The target is a cadherin domain of human cadherin-related family member 2, and the binder is a 65-residue minibinder.

Target: NQSSYNFTVKEEDPGVLVGVVKAWDADQTEANNRISFSLSGSGANYFMIRGLVLGAGWAEGYLRLPPDVSLDYETQPVFNLTVSAENPDPQGGETIVDVCVNVKDVNDNPPTL

Starting design: GYYYPGLRINSVTITFNGDTVIVRFEYLRNGKKRTFEVTMPIPSKNIDIDEIEDEGFEKMIKAIQ

Folding the sequences together gives this model.
Amino acid sequence: NQSSYNFTVKEEDPGVLVGVVKAWDADQTEANNRISFSLSGSGANYFMIRGLVLGAGWAEGYLRLPPDVSLDYETQPVFNLTVSAENPDPQGGETIVDVCVNVKDVNDNPPTL
Amino acid sequence: GYYYPGLRINSVTITFNGDTVIVRFEYLRNGKKRTFEVTMPIPSKNIDIDEIEDEGFEKMIKAIQ
Repeated sequence: NQSSYNFTVKEEDPGVLVGVVKAWDADQTEANNRISFSLSGSGANYFMIRGLVLGAGWAEGYLRLPPDVSLDYETQPVFNLTVSAENPDPQGGETIVDVCVNVKDVNDNPPTL
Repeated sequence: GYYYPGLRINSVTITFNGDTVIVRFEYLRNGKKRTFEVTMPIPSKNIDIDEIEDEGFEKMIKAIQ
């Protein structure tokens, strides 16, 4: 398991897959099906995460930009995010992964209309 | 992708549990963080994650309107 990930995204590319994180759940039972992914950190609102939980505690999180969202290097060149895969029962079996998203500067901001 | 005015989906978690799949959404509505989940049977043929998510989203929209 990695406790941290480092991804790069070109600015001005909306709706892209940023990267994939593995969120291992140490409580590996078939009955433990309430795992929920969440995303936090400065600028997390720009992103969304799709979690796939394939049983036996194995989980992957696909970090993406929503279709109408692109990033801007001049606005925020680095995002330090936290991905949590949490099972509220029993009491927050939780995997926490740090994610750094670097924005690649391409042609800077677009020119005016 | 999917879209509904005034909603921002922060996460969707798809969990396979035996013969069912659970789709759980975390979303913002009016600045408040909310969750919704729905349990559906696993398709008996080709499993298509995008279709599962889309069906879950449709059920969520009907439920929260």

The site centers on two stretches of target strand, Ser36 to Ser40 and Met48 to Leu54, with Arg34 and Arg50 supplying positive charge. The binder's first strand runs along it, pairing backbone to backbone with target Ile49, Gly51 and Val53. Its other strands reach toward Arg34, and its helix meets Arg50. All structures and outcomes here are in silico predictions, with binding judged by a model rather than measured.

## Mutant 1: Thr13Glu, Glu37Gly

Together, Thr13Glu and Glu37Gly are predicted to be harmful. Binder Glu13 takes over the salt bridge to target Arg34 that Glu37 gives up. However, it loses threonine's hydrogen bond to the target Phe37 backbone and its packing against Phe37 and Gly51. Binder Phe16 also unpairs from target Val53, so the relocated bridge seems poor compensation.

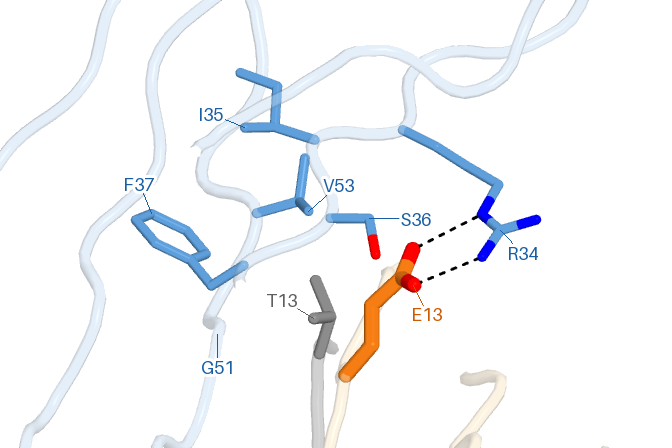
Thr13Glu near target Arg34, Phe37 and Gly51, with the old side chain gray, the new one orange and target residues blue. These views use one predicted model apiece and draw its polar contacts as dashes; some don't hold up in repeat predictions, and the text doesn't count them.

## Mutant 2: Thr13Val, Arg24Tyr

The combination of Thr13Val and Arg24Tyr is predicted to be damaging. Valine keeps threonine's packing but has no hydroxyl for the target Phe37 backbone. On the binder's second strand, Tyr24 still lies against target Arg34 but drops the contacts with Ile35 and Ser36. The binder's Phe16 pairing and Glu37 salt bridge also go, and neither edit can be singled out.

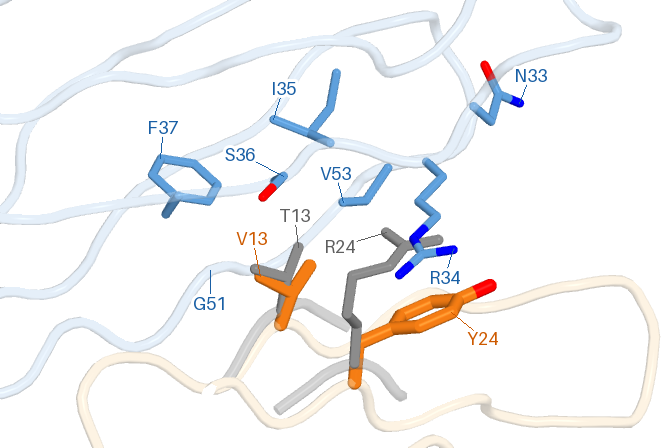
Thr13Val and Arg24Tyr with target Arg34, Ile35, Ser36 and Phe37.

## Mutant 3: Asp50His

On its own, Asp50His is predicted to be harmful. The helix aspartate forms a salt bridge with target Arg50, which the largely neutral histidine only grazes. Binder Ile49 also comes off that arginine, and binder Glu37 loses its bridge to target Arg34. The negative charge probably helps seat the helix.

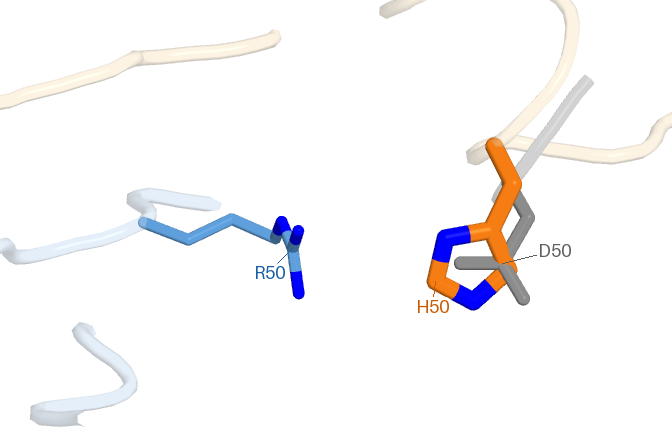
Asp50His beside target Arg50.

## Mutant 4: Glu26Asp, Glu53Lys

Glu26Asp with Glu53Lys is predicted to be severely damaging, and the model cannot place the binder reliably. In the working design, Glu26 rests on target Ser38 and Glu53 bridges to target Arg50. Lysine could turn that attraction into repulsion, though shortening residue 26 may also matter.

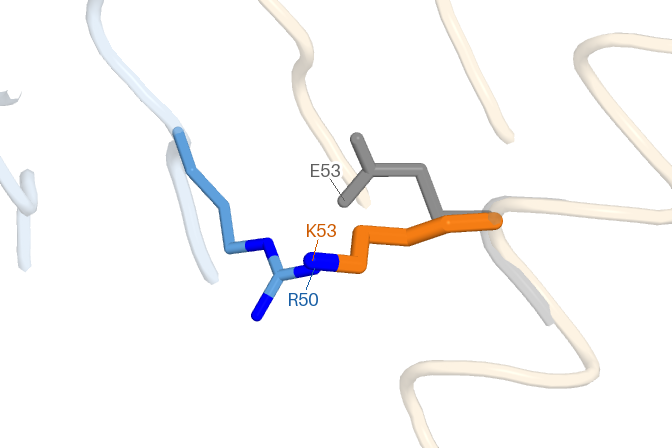
Glu53Lys, laid onto the earlier design's pose, near target Arg50.

## Mutant 5: Gly1Met, Ile9Ala, Ser11Leu, Ile14Asn

Gly1Met, Ile9Ala, Ser11Leu and Ile14Asn are jointly predicted to be very harmful, leaving no trustworthy pose. Binder Gly1 and Ile9 had only marginal contacts. Leucine removes the Ser11 hydroxyl that bonds to the target Phe37 backbone, and asparagine puts a polar group where Ile14 covers target Leu52. Either is a plausible cause.

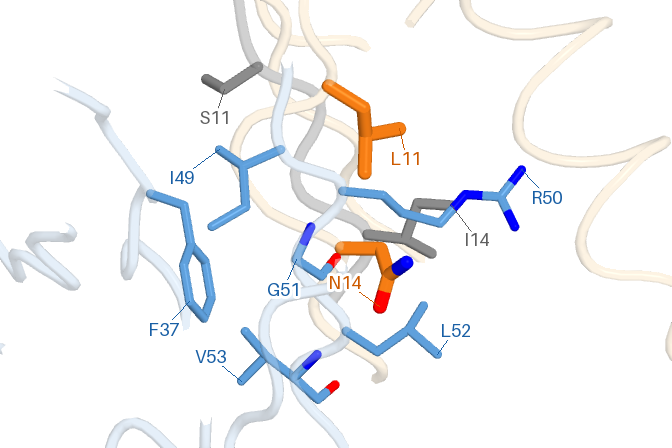
Ile14Asn and Ser11Leu, overlaid on the earlier pose, with target Phe37, Ile49 and Leu52.

## Mutant 6: Arg24Glu

Arg24Glu is predicted to be harmless, with no clear gain. Binder Arg24 sits close to the like-charged target Arg34, while glutamate forms a salt bridge with it and a hydrogen bond to Ser36. Losing arginine's packing and its bond to the target Ile35 backbone may cancel the benefit. The starting sequence remains the working design.

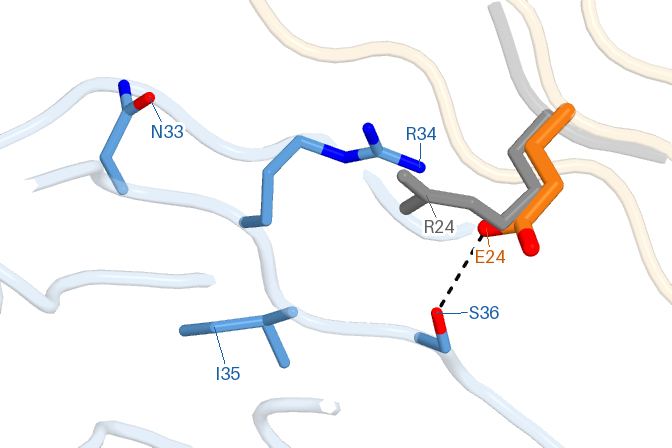
Arg24Glu facing target Arg34, Ile35 and Ser36.

## Mutant 7: Glu26Val, Asp in place of Glu53

The pair Glu26Val and Glu53Asp is predicted to be highly damaging, with no dependable placement of the binder. Valine replaces the glutamate lying against target Ser38. Aspartate preserves the helix's charge but may be too short to reach target Arg50.

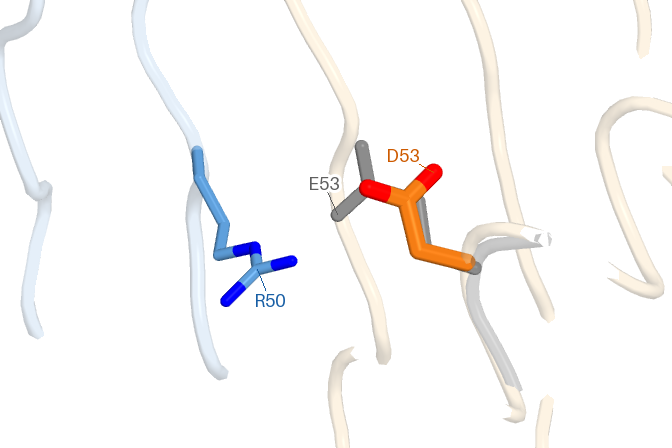
Glu53Asp, superimposed on the earlier pose, beside target Arg50.

## Mutant 8: Ile14Phe, Thr15Asn, Gly18Lys, Lys32Arg

As a set, Ile14Phe, Thr15Asn, Gly18Lys and Lys32Arg are predicted to be very harmful, and the pose becomes uncertain. In the working design, Ile14 touches target Leu52, and Thr15 touches Asn33 and Val53. Binder Gly18 and Lys32 have no lasting target contact, although replacing a loop glycine can strain a fold.

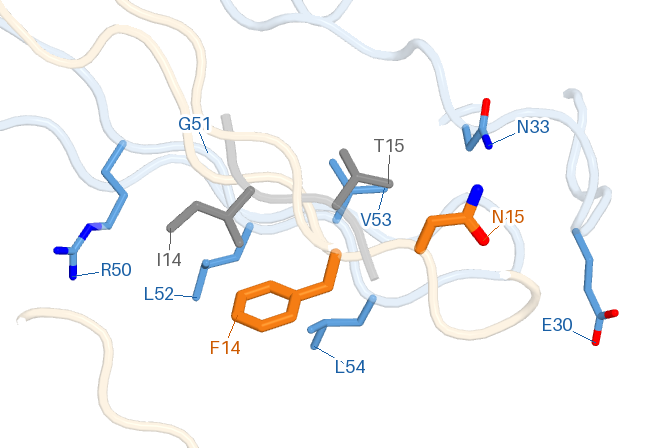
Ile14Phe and Thr15Asn, laid onto the earlier pose, near target Asn33, Leu52 and Val53.

## Mutant 9: Ile9Met

Ile9Met is predicted to be helpful and enters the working design. On the first strand, isoleucine only brushes target Met48, while the flexible methionine lightly touches Phe47 as well. The clearer change is next door, where binder Asn10 now packs against target Leu39 and hydrogen-bonds to its backbone. The gain may therefore come from a better-seated strand.

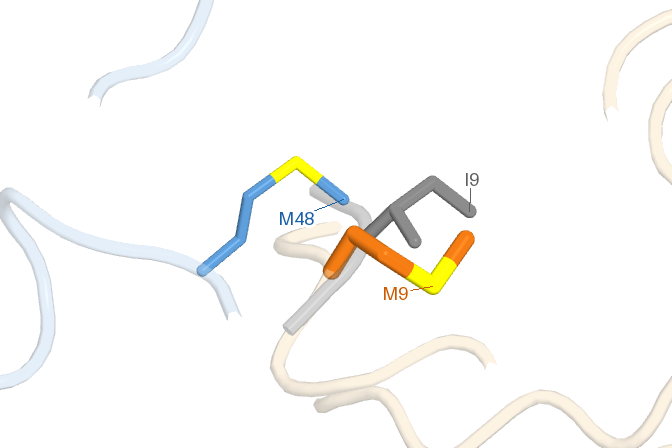
Ile9Met next to target Met48.

## Mutant 10: Ile14Gln, Asp50Glu

Combining Ile14Gln with Asp50Glu is predicted to be strongly damaging. Gln14 keeps the backbone pairing and the contact with target Leu52, and Glu50 still bridges to target Arg50. Yet the binder shifts, pulling its Phe16 off Leu52 and its Ile49 off Arg50. A polar amide may suit the leucine poorly, or the longer acid may displace the helix.

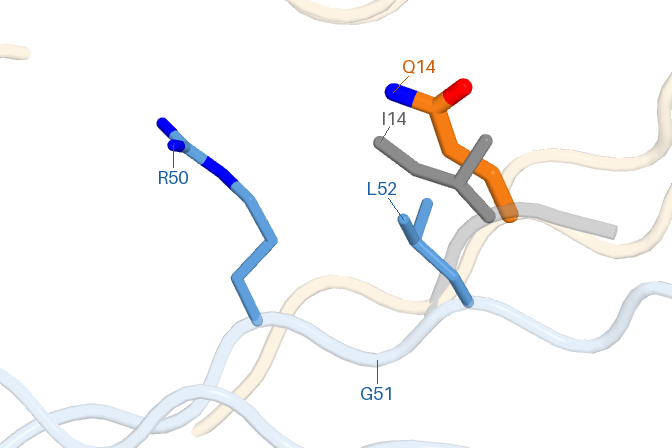
Ile14Gln with target Arg50, Gly51 and Leu52.

## Mutant 11: Arg24Met

Arg24Met is predicted to be harmful. It removes the like charge near target Arg34, but methionine scarcely reaches Arg34 or Ser36, so packing is lost too. Binder Ser11 also trades contact with target Phe37 for Ile49. Removing the charge is apparently not enough by itself.

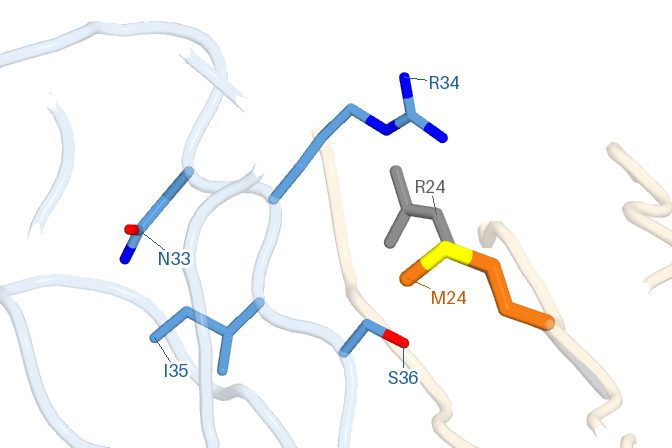
Arg24Met near target Arg34 and Ser36.

## Mutant 12: Val12Phe, Thr15Asp

Val12Phe plus Thr15Asp is predicted to be severely harmful, and no convincing complex emerges. Binder Val12 pairs with target Ile49 and Gly51 in mid-strand, where a large ring may not fit. Aspartate, meanwhile, puts a charge where Thr15 rests on the hydrophobic target Val53.

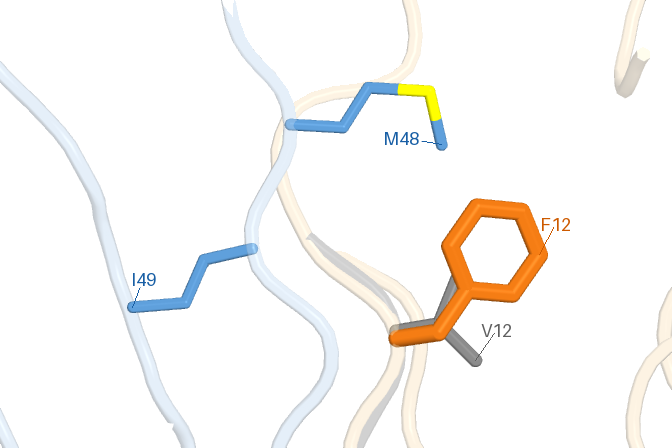
Val12Phe, overlaid on the earlier pose, beside target Met48 and Ile49.

## Mutant 13: Asn10Thr

The single edit Asn10Thr is predicted to be damaging. Threonine keeps the backbone pairing with target Ile49 but loses both the packing on Leu39 and the hydrogen bond to its backbone. Asparagine's longer reach and amide group seem to be what that spot needs.

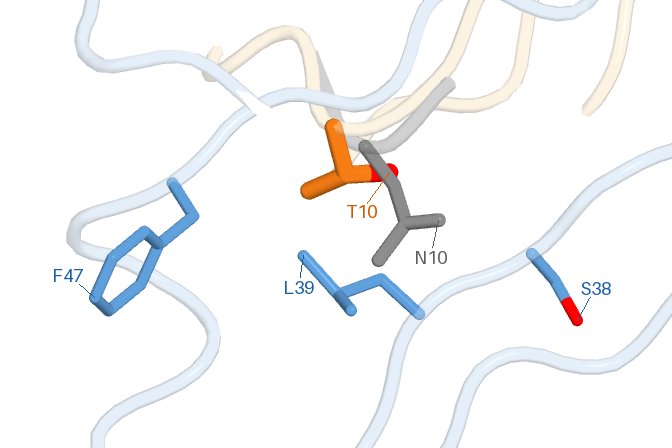
Asn10Thr with target Ser38, Leu39 and Phe47.

## Mutant 14: Ser11Ala, Ile14Phe, Thr15Asn, Glu26Val

Ser11Ala, Ile14Phe, Thr15Asn and Glu26Val together are predicted to be advantageous, and all are carried forward. Ala11 stays against target Phe37 without serine's hydrogen bond. Phe14 extends its packing from target Leu52 to Arg50, Asn15 adds a bond to the target Ile35 backbone, and Val26 remains peripheral. Binder Arg24 now reaches target Ser36 and Pro88, and binder Lys33 bonds to the Leu39 backbone, although binder Phe16 loses its Leu52 and Val53 contacts.

Credit cannot be divided among the edits. Three of them appeared in mutants 7 or 8, so those losses probably reflect the accompanying edits or the earlier background.

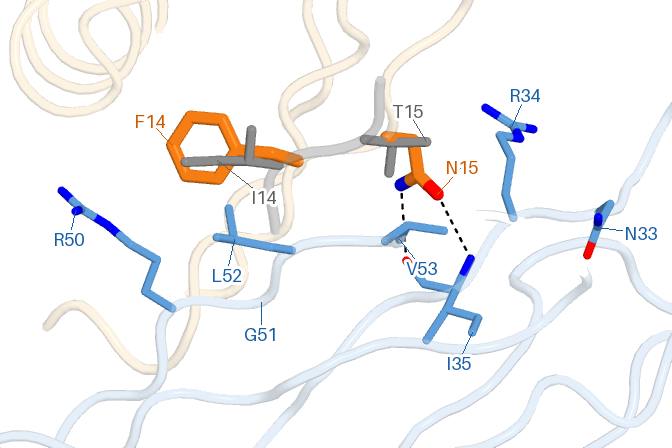
Ile14Phe and Thr15Asn with target Ile35, Arg50, Leu52 and Val53.

## Mutant 15: Tyr2Met, Arg24Val

Tyr2Met with Arg24Val is predicted to be helpful, and both join the working design. In the binder's opening loop, Met2 lies on target Met48 as tyrosine did. Val24 gives up arginine's bond to target Ser36 and its contact with Pro88, and packs on Ser36 instead. Binder Ile22 and Glu37 now close against target Arg34. A compact, strand-favoring valine may make room for them, though its effect is not isolated.

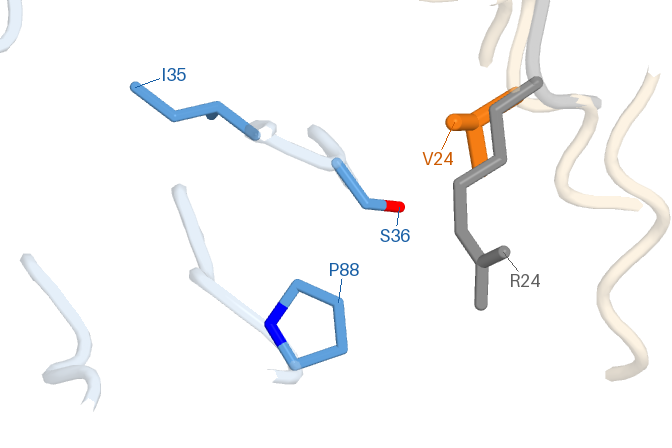
Arg24Val near target Ile35, Ser36 and Pro88.

## Mutant 16: Val24Ala, Glu53Asp

Val24Ala and Glu53Asp are predicted to be very damaging in combination, giving no reliable pose. Alanine trims the side chain resting on target Ser36, and aspartate shortens the acid that bridges to target Arg50. Glu53Asp is shared with mutant 7, which makes it suspect, but it is never tested alone.

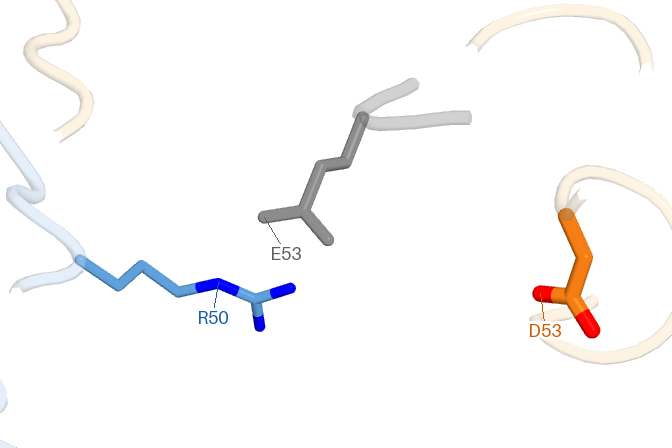
Glu53Asp, laid onto the earlier pose, near target Arg50.

## Mutant 17: Asn10Asp, Ala11Glu, Phe14Trp, Glu37Arg

The set Asn10Asp, Ala11Glu, Phe14Trp and Glu37Arg is predicted to be severely harmful, leaving the binder's position unresolved. Asp10 cannot donate a side-chain hydrogen bond to target Leu39, and Glu11 brings charge to hydrophobic target Phe37 and Ile49. Trp14 may crowd target Arg50 and Leu52, while binder Arg37 would face Arg34 with a like charge. Any of these could contribute.

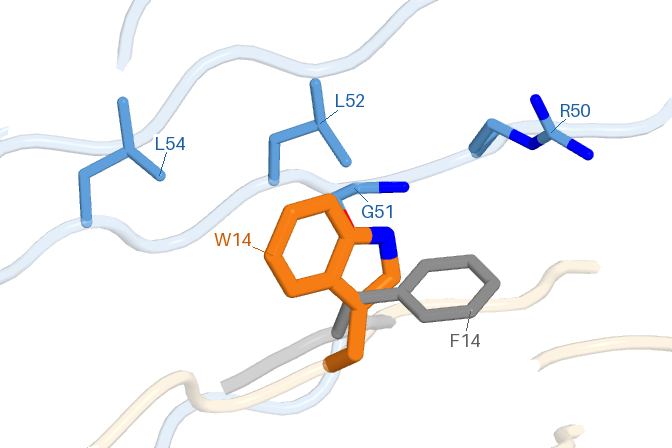
Phe14Trp, superimposed on the earlier pose, with target Arg50, Leu52 and Leu54.

## Mutant 18: Ile22Gln

Ile22Gln is predicted to be tolerated, leaving binding about unchanged, and is not kept. Glutamine only skims target Asn33 and Arg34, where isoleucine packed against Arg34, and binder Thr13 and Val24 come off target Ser36. New contacts from binder Asn15 and Asn17 to target Asn32 and Asn33 may offset these losses.

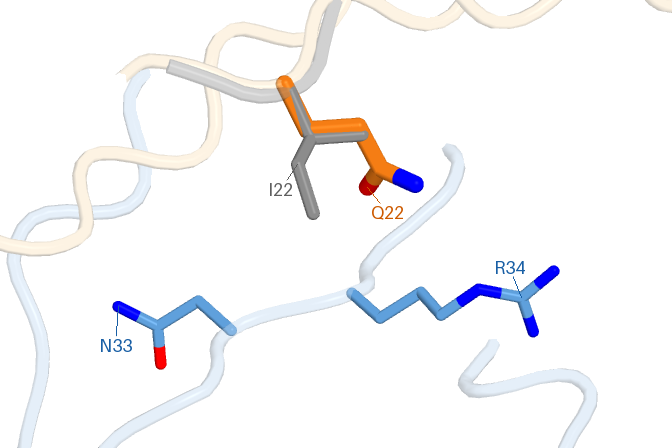
Ile22Gln beside target Asn33 and Arg34.

## What the predictions favor

The best design is mutant 15, which carries Tyr2Met, Ile9Met, Ser11Ala, Ile14Phe, Thr15Asn, Arg24Val and Glu26Val. It is predicted to bind far better than the starting design, with a confidently modelled interface.

Final design: GMYYPGLRMNAVTFNFNGDTVIVVFVYLRNGKKRTFEVTMPIPSKNIDIDEIEDEGFEKMIKAIQ

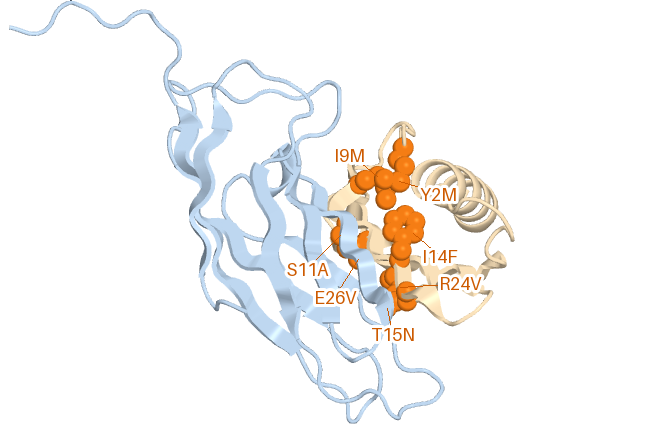
The whole final complex, with the target pale blue, the binder pale orange and side chains that differ from the start as orange spheres.

The predictions favor a binder whose residues 10 to 16 pair with the backbone of target Ile49, Gly51 and Val53. Along that strand, Asn10, Thr13 and Asn15 provide polar groups for the target backbone at Leu39, Phe37 and Ile35. Nonpolar side chains fill in around them: Met9 on target Met48, a small Ala11 on Phe37 and Ile49, Val12 in mid-strand, and Phe14 over Arg50 and Leu52.

Both target arginines are best met with acids and some packing. Binder Asp50, Glu53 and Ile49 surround Arg50, while binder Glu37 and Ile22 meet Arg34, with a compact Val24 on neighboring Ser36.

The clearest edits to avoid, each tested alone, are Asp50His, Asn10Thr and Arg24Met. Evidence from combined edits also argues against replacing Thr13, shortening or reversing Glu53, removing the acid at binder position 37, adding bulk at 11 or 12, and placing a polar amide at 14.